User: The target is high-potential iron-sulfur protein from Oceanospirillum: MLLACTAPTIPFISSPVLAAFPVLKERDSAARALHYKADVRDVRHPKYQSGQNCANCQLFNFIDNGCVLFSSNSVSPNGWCQAWVKKV

The starting antibody Fv is: VH: EVQLQQPGPVLVKPGASVRMSCKASGYTFTSYSMNWVKQSHGKSLEWIGIISPARGLTKYNQKFKGKATLTVDTSSSTAYMELNSLTSEDSAVYYCTRLNIDSGGDVGLVYWGQGTSVTVSS VL: DVVLTQTPLSLPVNIGDQASISCKSTKSVVESNSANLIDWYLQKPGQSPQLLIYLLSNRASGVPDRFSGSGSGTDFTLKISRVEAEDLGVYYCFQLGAQFTFGSGTKLEIK

Predicted complex (target, then binder):
């Protein structure tokens, strides 16, 4: 087995701009305020209904996994929060 | 303390465009989404749209798509709304308001600017 | 589309009266699972709106306990147990979420 690791050069190879939006963590302040779970299988909220997730939420942007409610984060597409609303 | 500063009244001609500002202070601008709300004289409040400043992500009320454009300048902590093709129906007070979502705090439109009155007249 | 209809449009009261304001939505609030995302705002004359109740029934910071919110399905209610002069103004319900929609407004005023 050949391990060929070339040290990356200092040059600007790729922009980390897309990596600047950390994934929302369940313990984050905004996540706790809206009862966010990163996986619908962990949701126990009484208003949760089967089939709901961030990916089919009206507030979700599939390009960057963004949500207008969580300004500086991406969300898990299979996650859920209390503010979930049906995509129209 | 959180403050949203909006300019005073403006008078504009029909067919023109206007861009109004909402200068934020007292918090990390990119951490909270900014909303815009229209209030015509003697009428209810209408939600125009929301912008997430960290990435410029927007969502609009369908009634205002093509009429309103929301932008931000993160270096100056300022949100902007531009209204185009103005008519008398656009005469109103326009508020910016910050959506608050924090555990231990209120959830909703907690902080409001004082509003900018726009008058469209011939 | 979500439409929030408030009744009454005008509610004349005496100081010390109990007041009740209704907000009714189209079925799409229920279909969107947005029924718990109802806020109430008060706009006093010459002022910007201020948050009173959020997420159906939680009082915002500094709001007296004479204000309460409740509701389910498509029917939501704001109650004021004893109206004071500082409570006068226009009350709006608001749905956070799919449509971000304000209600039609209810003016609380002195008889």
């Amino acid at each position: 087995m050949l391990l060929a690791c070339t040290a990356p050069t200092i040059p600007f190879i790729s922009s980390p701009v897309l990596a600047a939006f950390p994934v929302l963590k369940e313990r984050d302040s905004a996540a706790r305020a809206l009862h966010y779970k990163a996986d619908v299988r962990d949701v126990r909220h009484p208003k949760y209904q089967s089939g709901q997730n961030c990916a089919n939420c009206q507030l979700f942007n599939f390009i960057d996994n963004g949500c207008v409610l969580f300004s500086s984060n991406s969300v898990s597409p299979n996650g859920w929060c209390q503010a979930w609303v049906k995509k129209v | 303390e959180v403050q949203l500063q909006q300019p005073g009244p403006v008078l504009v001609k029909p067919g023109a465009s206007v861009r109004m500002s909402c200068k934020a202070s007292g918090y990390t601008f990119t951490s909270y989404s900014m909303n815009w709300v229209k209030q015509s004289h003697g009428k209810s409040l209408e939600w125009i749209g929301i912008i997430s400043p960290a990435r410029g992500l927007t969502k609009y009320n369908q009634k205002f798509k093509g009429k309103a454009t929301l932008t931000v300048d993160t270096s100056s902590s300022t949100a902007y709304m531009e209204l185009n093709s103005l008519t008398s129906e656009d005469s109103a007070v326009y508020y910016c308001t910050r959506l608050n979502i924090d555990s231990g705090g209120d959830v909703g439109l907690v902080y409001w600017g004082q509003g900018t009155s726009v008058t469209v007249s011939s | 589309d979500v439409v929030l209809t408030q009744t009454p449009l005008s509610l004349p009261v005496n100081i010390g009266d109990q007041a009740s304001i209704s907000c009714k939505s189209t079925k799409s609030v229920v279909e969107s699972n947005s029924a718990n995302l109802i806020d109430w705002y008060l706009q006093k004359p010459g002022q910007s709106p201020q948050l009173l109740i959020y997420l159906l029934s939680n009082r915002a910071s500094g709001v007296p306990d004479r204000f309460s919110g409740s509701g389910s399905g498509t029917d939501f209610t704001l109650k004021i147990s004893r109206v004071e002069a500082e409570d006068l103004g226009v009350y709006y319900c608001f749905q956070l979420g799919a449509q971000f929609t304000f209600g039609s407004g209810t003016k609380l005023e002195i008889k």

Reply: All structures and binding changes here are computed predictions rather than observations.

User: Numbering each chain sequentially, with H: and L: for the antibody's heavy and light chains and no prefix for the target, what do H:Ala54→Gly, H:Leu57→Tyr and H:Ser103→Asp do together?

Reply: Originally, H:Ala54 touches Ser72, H:Leu57 covers Asn61 and Gly66 through Val68, and H:Ser103 hydrogen-bonds to Ser29 and Arg32. The mutant is predicted to be beneficial and becomes the template. H:Gly54 bonds to Ser71 through its backbone, H:Tyr57 keeps Asn61 and Val68, and H:Asp103 forms a salt bridge with Arg32. Nearby, H:Arg55 gains bonds to the Cys67 and Phe70 backbones. Charge pairing and a closer-fitting loop may both contribute.

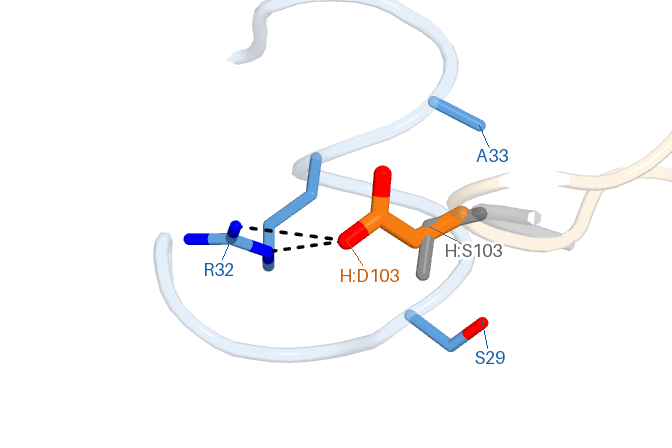
H:Ser103→Asp, old side chain gray and new orange, with target Ser29, Arg32 and Ala33 in blue. These views use one predicted model apiece and draw its polar contacts as dashes; some don't hold up in repeat predictions, and the text doesn't count them.

User: What about L:Asn33→Asp, which rests against Trp84?

Reply: It is predicted to be deleterious. The Trp84 contact survives and L:Leu96 gains Leu69, so the contacts don't explain the loss.

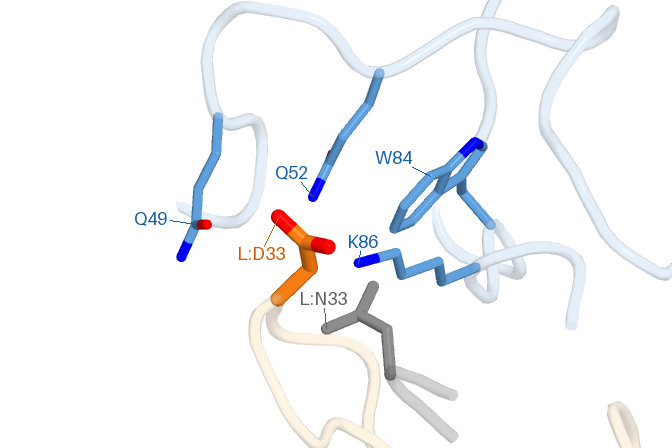
L:Asn33→Asp near Gln52, Trp84 and Lys86, with the old binder overlaid on the new pose.

User: H:Ser31 grazes Ser71 and Ser72. How does H:Ser31→His fare?

Reply: The prediction is neutral, leaving the template unchanged. Histidine stays just as peripheral.

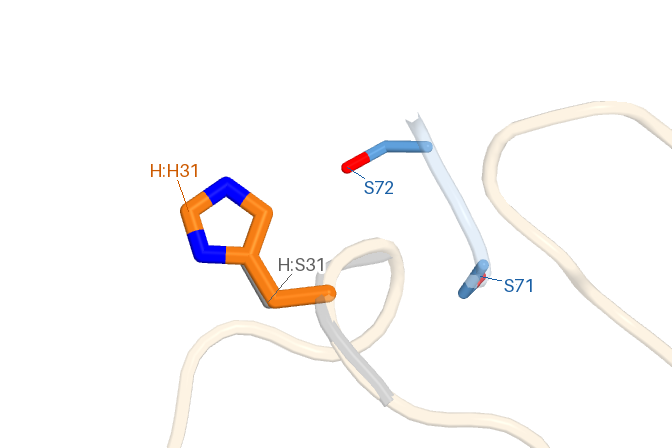
H:Ser31→His beside Ser71 and Ser72.

User: And H:Arg55→Leu with L:Asn36→Gln?

Reply: H:Arg55 lies against Phe21, pairs with Asp64 and bonds to the backbones of Cys67, Phe70, Ser71 and Asn73; L:Asn36 touches Lys47. The pair is predicted to be strongly deleterious. Glutamine keeps Lys47, but leucine loses the salt bridge and all those hydrogen bonds except the one to Ser71, probably the larger cost.

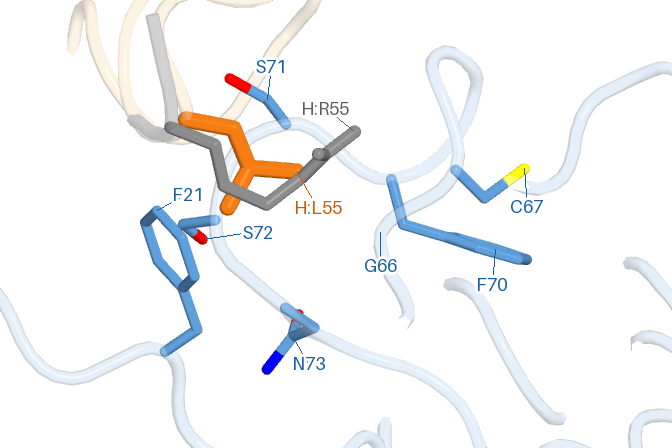
H:Arg55→Leu among Phe21, Cys67, Phe70 and Asn73.

User: H:Ser33 hydrogen-bonds to the Val68 backbone. What does H:Ser33→Thr do?

Reply: Predicted to be beneficial, it joins the template. Threonine gives up that bond and settles against Ser71, suggesting that its extra methyl group improves the fit.

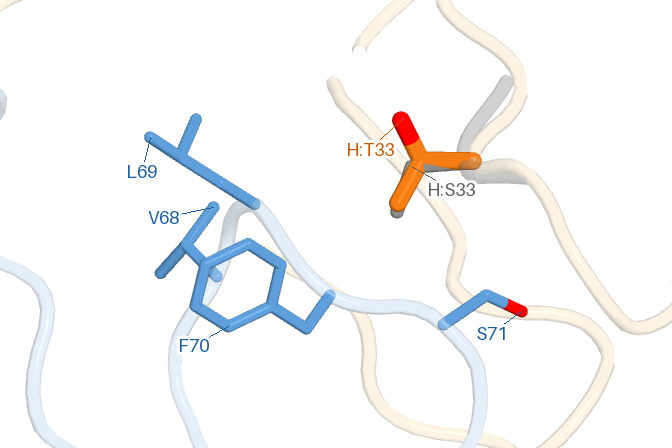
H:Ser33→Thr beside Val68 and Ser71.

User: What about H:Tyr57→Ser, where the ring meets Asn61 and Val68?

Reply: It is predicted to be neutral, so tyrosine stays. Serine only brushes Asn61 and Asp64, implying that the ring adds little in this template.

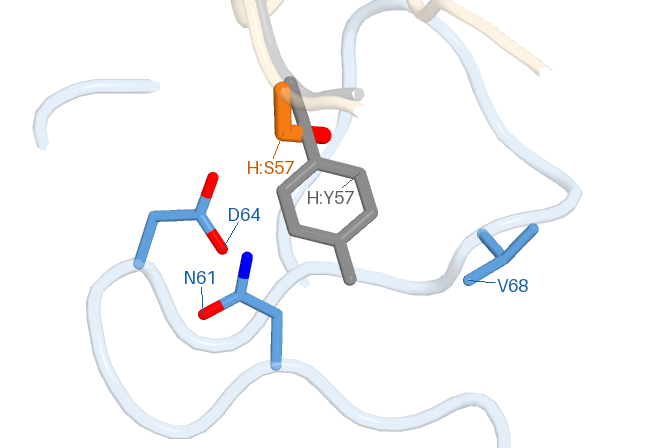
H:Tyr57→Ser near Asn61, Asp64 and Val68.

User: How do H:Ile101→Phe, L:Ser32→Tyr and L:Phe100→Asn fare?

Reply: H:Ile101 contacts Ala30, Leu34, Leu69 and Phe70; L:Ser32 bonds to the Lys86 backbone; L:Phe100 covers Leu59, Val68 and Leu69. The predicted effect is severely deleterious. L:Tyr32 adds Val85 and Val88, but H:Phe101 loses Phe70 and L:Asn100 makes no lasting contact. Lost hydrophobic packing is a plausible cause.

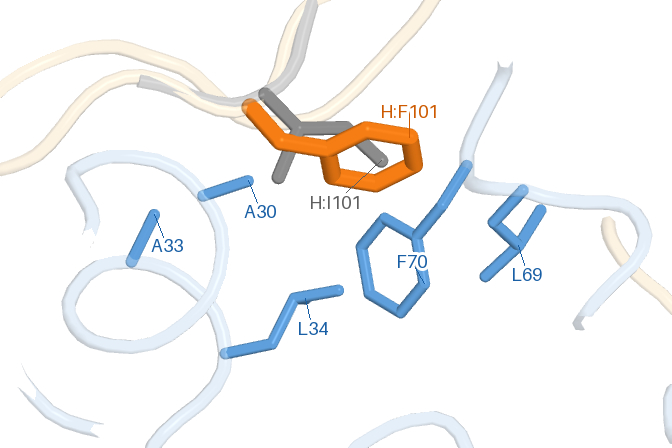
H:Ile101→Phe among Ala30, Leu34, Leu69 and Phe70.

User: And H:Leu99→Ile, L:Gly97→Tyr and L:Phe100→Arg?

Reply: H:Leu99 touches Leu69 and L:Gly97 skims Leu59, both on the patch under L:Phe100. This mutant is predicted to be strongly deleterious. L:Tyr97 reaches Leu59, Leu69 and Ala83, but H:Ile99 and L:Arg100 hardly engage. A charged side chain probably suits this greasy surface poorly.

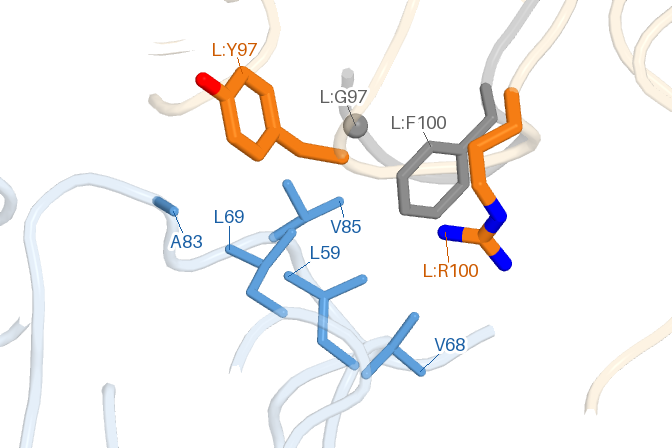
L:Phe100→Arg and L:Gly97→Tyr near Leu59, Val68, Leu69 and Ala83.

User: What happens with H:Thr33→Ile, H:Arg55→Phe and L:Leu37→Trp?

Reply: The template's residues meet Ser71, the loop around Asp64, and Ala83, respectively. The combination is predicted to be highly deleterious. All three replacements touch more of the target, with H:Ile33 adding Val68 and Leu69, and L:Trp37 adding Leu34 and Leu69. That apparently cannot offset losing arginine's salt bridge and side-chain hydrogen bonds.

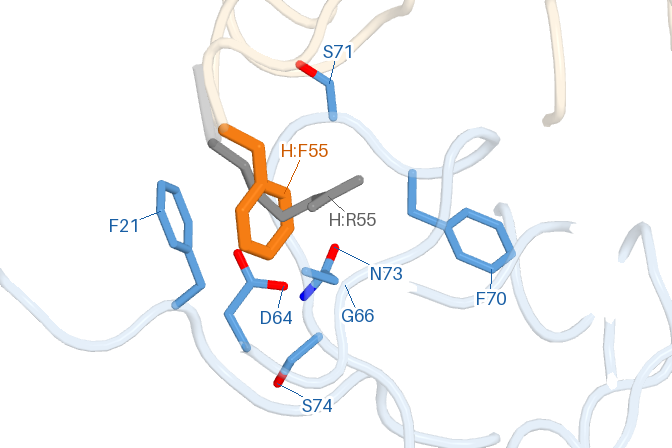
H:Arg55→Phe among Phe21, Asp64, Gly66 and Ser71.

User: L:Asn36 hydrogen-bonds to Lys47. What about L:Asn36→Asp?

Reply: The mutation is predicted to be neutral and is not kept. A salt bridge replaces the hydrogen bond, perhaps gaining little because water competes for both charges.

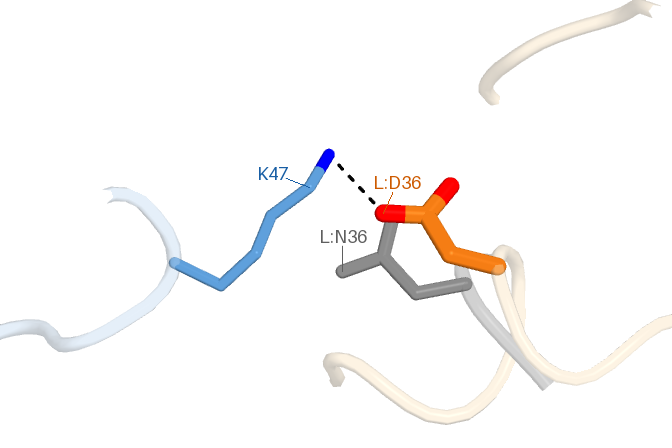
L:Asn36→Asp beside Lys47.

User: And H:Thr30→Asp, H:Ser31→Lys and L:Phe100→Leu?

Reply: The H:Thr30 backbone bonds to Ser71 and Ser72, which H:Ser31 grazes, while L:Phe100 sits on the Leu59 patch. A deleterious effect is predicted. Both heavy-chain positions keep their contacts, but L:Leu100 scarcely reaches Leu59, and L:Asn33 loses Trp84. Leucine may be too small to replace the ring, though the new charges could also matter.

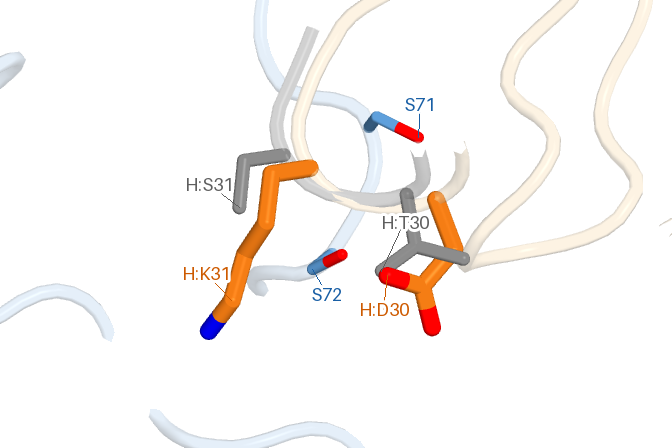
H:Thr30→Asp and H:Ser31→Lys beside Ser71 and Ser72.

User: What do H:Pro53→Ser, H:Arg55→Glu and H:Ile101→Val do?

Reply: H:Pro53 skims Ser71, H:Arg55 pairs with Asp64, and H:Ile101 nestles against Leu34 and Leu69. Together the mutations are predicted to be severely deleterious. No reliable binding geometry emerges, so the new contacts are unknown, although repulsion between glutamate and Asp64 is plausible.

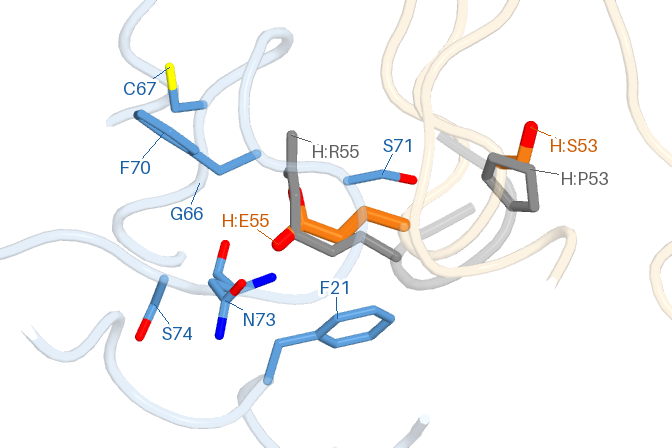
H:Arg55→Glu and H:Pro53→Ser with Phe21, Cys67, Phe70 and Ser71.

User: How about H:Thr30→Gln, H:Asp103→Asn and L:Ser32→Glu?

Reply: Their backbones bond to Ser71 and Ser72, to Ser29, and to Lys86, respectively, and H:Asp103 also pairs with Arg32. The mutant is predicted to be neutral, and the template stands. The salt bridge disappears but those backbone bonds persist, which may explain the tolerance.

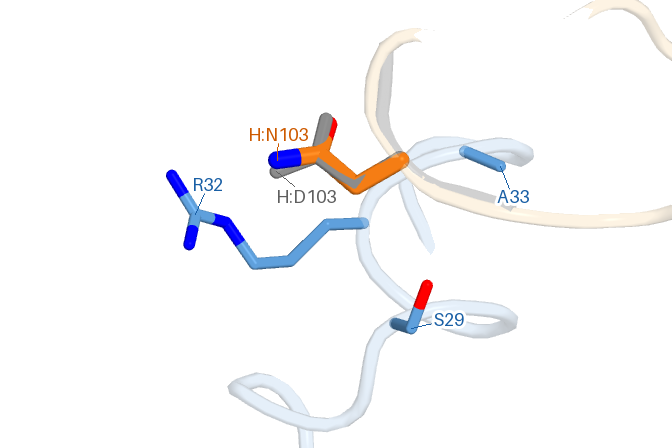
H:Asp103→Asn near Ser29, Arg32 and Ala33.

User: And H:Arg55→Lys with L:Ser32→Ala?

Reply: Arginine engages Asp64, Cys67 and Phe70, and serine holds Lys86. The prediction is strongly deleterious. Lysine bonds to the Asn73 backbone but misses those three partners, while alanine loses the Lys86 bond. Positive charge alone seems unable to replace arginine's branched array of hydrogen-bond donors, though either mutation could contribute.

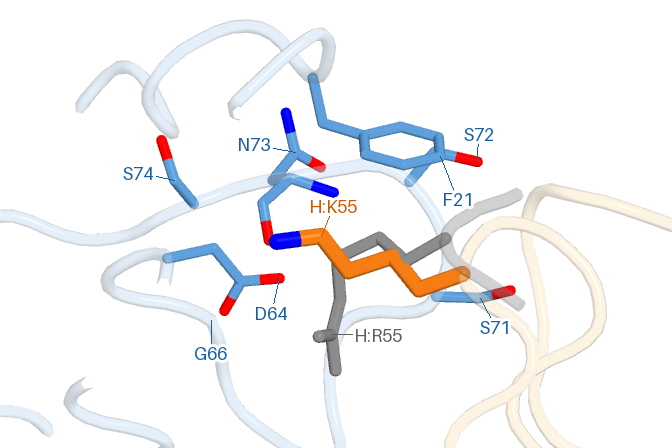
H:Arg55→Lys among Phe21, Asp64, Ser71 and Asn73.

User: What of H:Thr33→Arg, H:Ile101→Phe and H:Asp103→Ser, at positions touching Ser71, the Leu34 patch and Arg32?

Reply: They are predicted to be highly deleterious. The complex is too uncertain for its contacts to be read; crowding by the two larger side chains is one possibility.

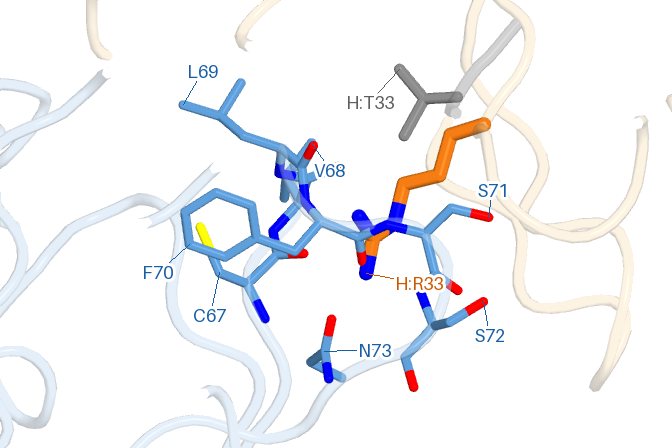
H:Thr33→Arg overlaid on the template's pose, near Val68, Leu69 and Ser71.

User: And H:Thr33→Asn, H:Pro53→Gly and H:Asp102→Glu?

Reply: H:Thr33 rests on Ser71, H:Pro53 brushes it, and H:Asp102 hydrogen-bonds to Ser29. A large deleterious effect is predicted. H:Asn33 and H:Gly53 gain bonds to Val68 and Ser71, but H:Glu102 loses its bond, and H:Gly54 and H:Arg55 lose bonds to the target's backbone. Replacing rigid proline with glycine may unsettle that loop.

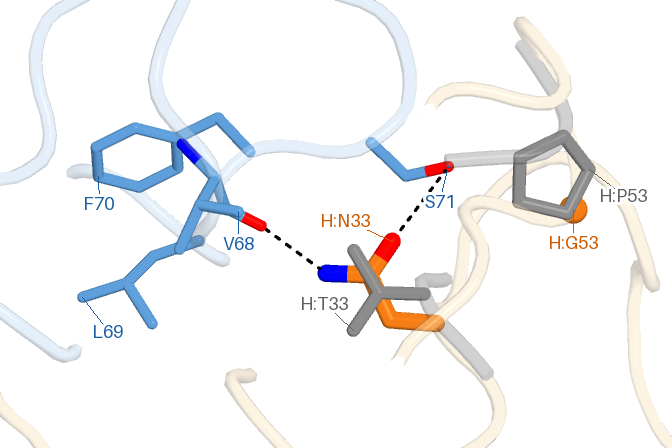
H:Thr33→Asn and H:Pro53→Gly beside Val68 and Ser71.

User: What about H:Ser52→Gly with H:Val107→Ile?

Reply: H:Ser52 lies against Ser71, and H:Val107 only just reaches Ala33 and Leu34. This pair is predicted to be beneficial and enters the template. The longer isoleucine sits against both helix residues. Glycine mostly releases Ser71, while H:Tyr57 now touches it and bonds to the Val68 backbone. Better helix packing, room for tyrosine, or both could be responsible.

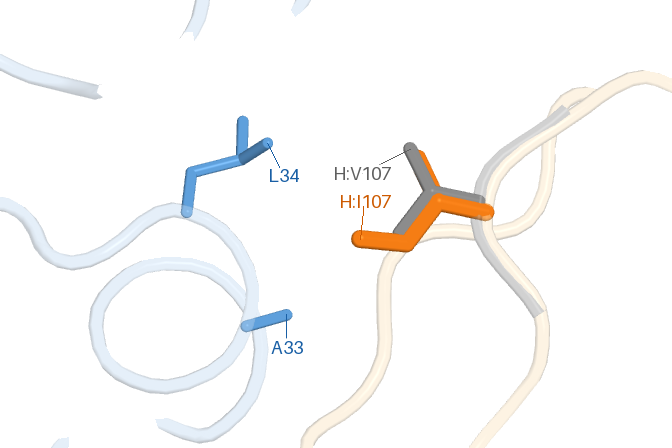
H:Val107→Ile beside Ala33 and Leu34.

User: And H:Arg55→His, H:Tyr57→Trp and H:Asp103→Val?

Reply: H:Arg55 grips Asp64 and the nearby backbone, H:Tyr57 bonds to Val68, and H:Asp103 contacts Ser29 and Arg32. The mutant is predicted to be strongly deleterious. Valine preserves its position's contacts, but histidine loses Asp64, Cys67 and Asn73, and tryptophan leaves Val68. Those lost polar interactions probably account for the decline.

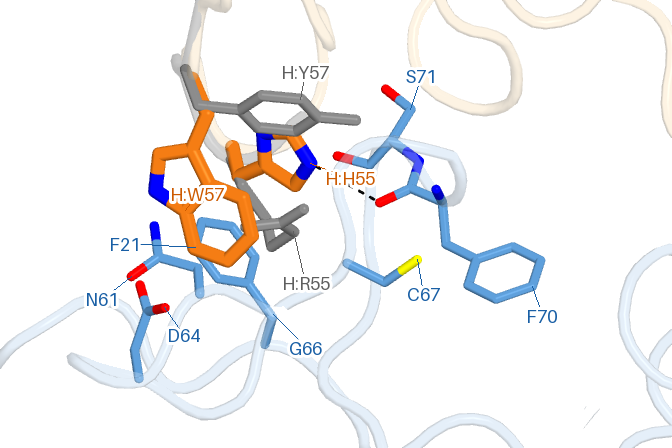
H:Arg55→His and H:Tyr57→Trp near Phe21, Asn61, Asp64 and Ser71.

User: Which design is best overall?

Reply: The template carrying H:Ser33→Thr, H:Ser52→Gly, H:Ala54→Gly, H:Leu57→Tyr, H:Ser103→Asp and H:Val107→Ile is predicted to bind far better than the start, with a confidently modelled interface: VH: EVQLQQPGPVLVKPGASVRMSCKASGYTFTSYTMNWVKQSHGKSLEWIGIIGPGRGYTKYNQKFKGKATLTVDTSSSTAYMELNSLTSEDSAVYYCTRLNIDDGGDIGLVYWGQGTSVTVSS VL: DVVLTQTPLSLPVNIGDQASISCKSTKSVVESNSANLIDWYLQKPGQSPQLLIYLLSNRASGVPDRFSGSGSGTDFTLKISRVEAEDLGVYYCFQLGAQFTFGSGTKLEIK

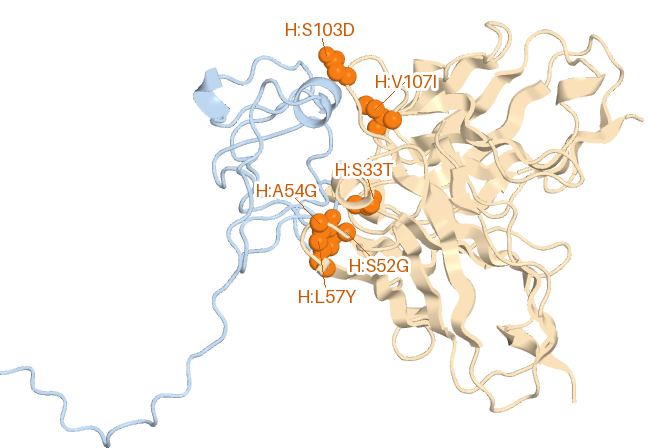
The final complex, target pale blue and binder pale orange, with changed side chains as orange spheres.

User: What does this target want from a binder?

Reply: The predictions favor H:Arg55, which pairs with Asp64 and bonds to the target loop's backbone. Every mutant replacing it fares far worse, although each carries other mutations. They also favor well-fitted hydrophobic side chains: H:Ile101 on Ala30, Leu34 and Leu69, H:Ile107 on Ala33 and Leu34, and aromatic L:Phe100 on Leu59. Near Ser71 they prefer compact residues, namely H:Thr33, the only gain isolated by a single mutation, and H:Gly52 and H:Gly54.

Positions H:30 and H:103 bond largely through their backbones and appear more tolerant. The predictions discourage aspartate at L:33 and, on the evidence of combined mutations, extra bulk at H:33 or H:101 and removal of H:Pro53 or L:Phe100. An added salt bridge or broader packing does not by itself ensure better predicted binding.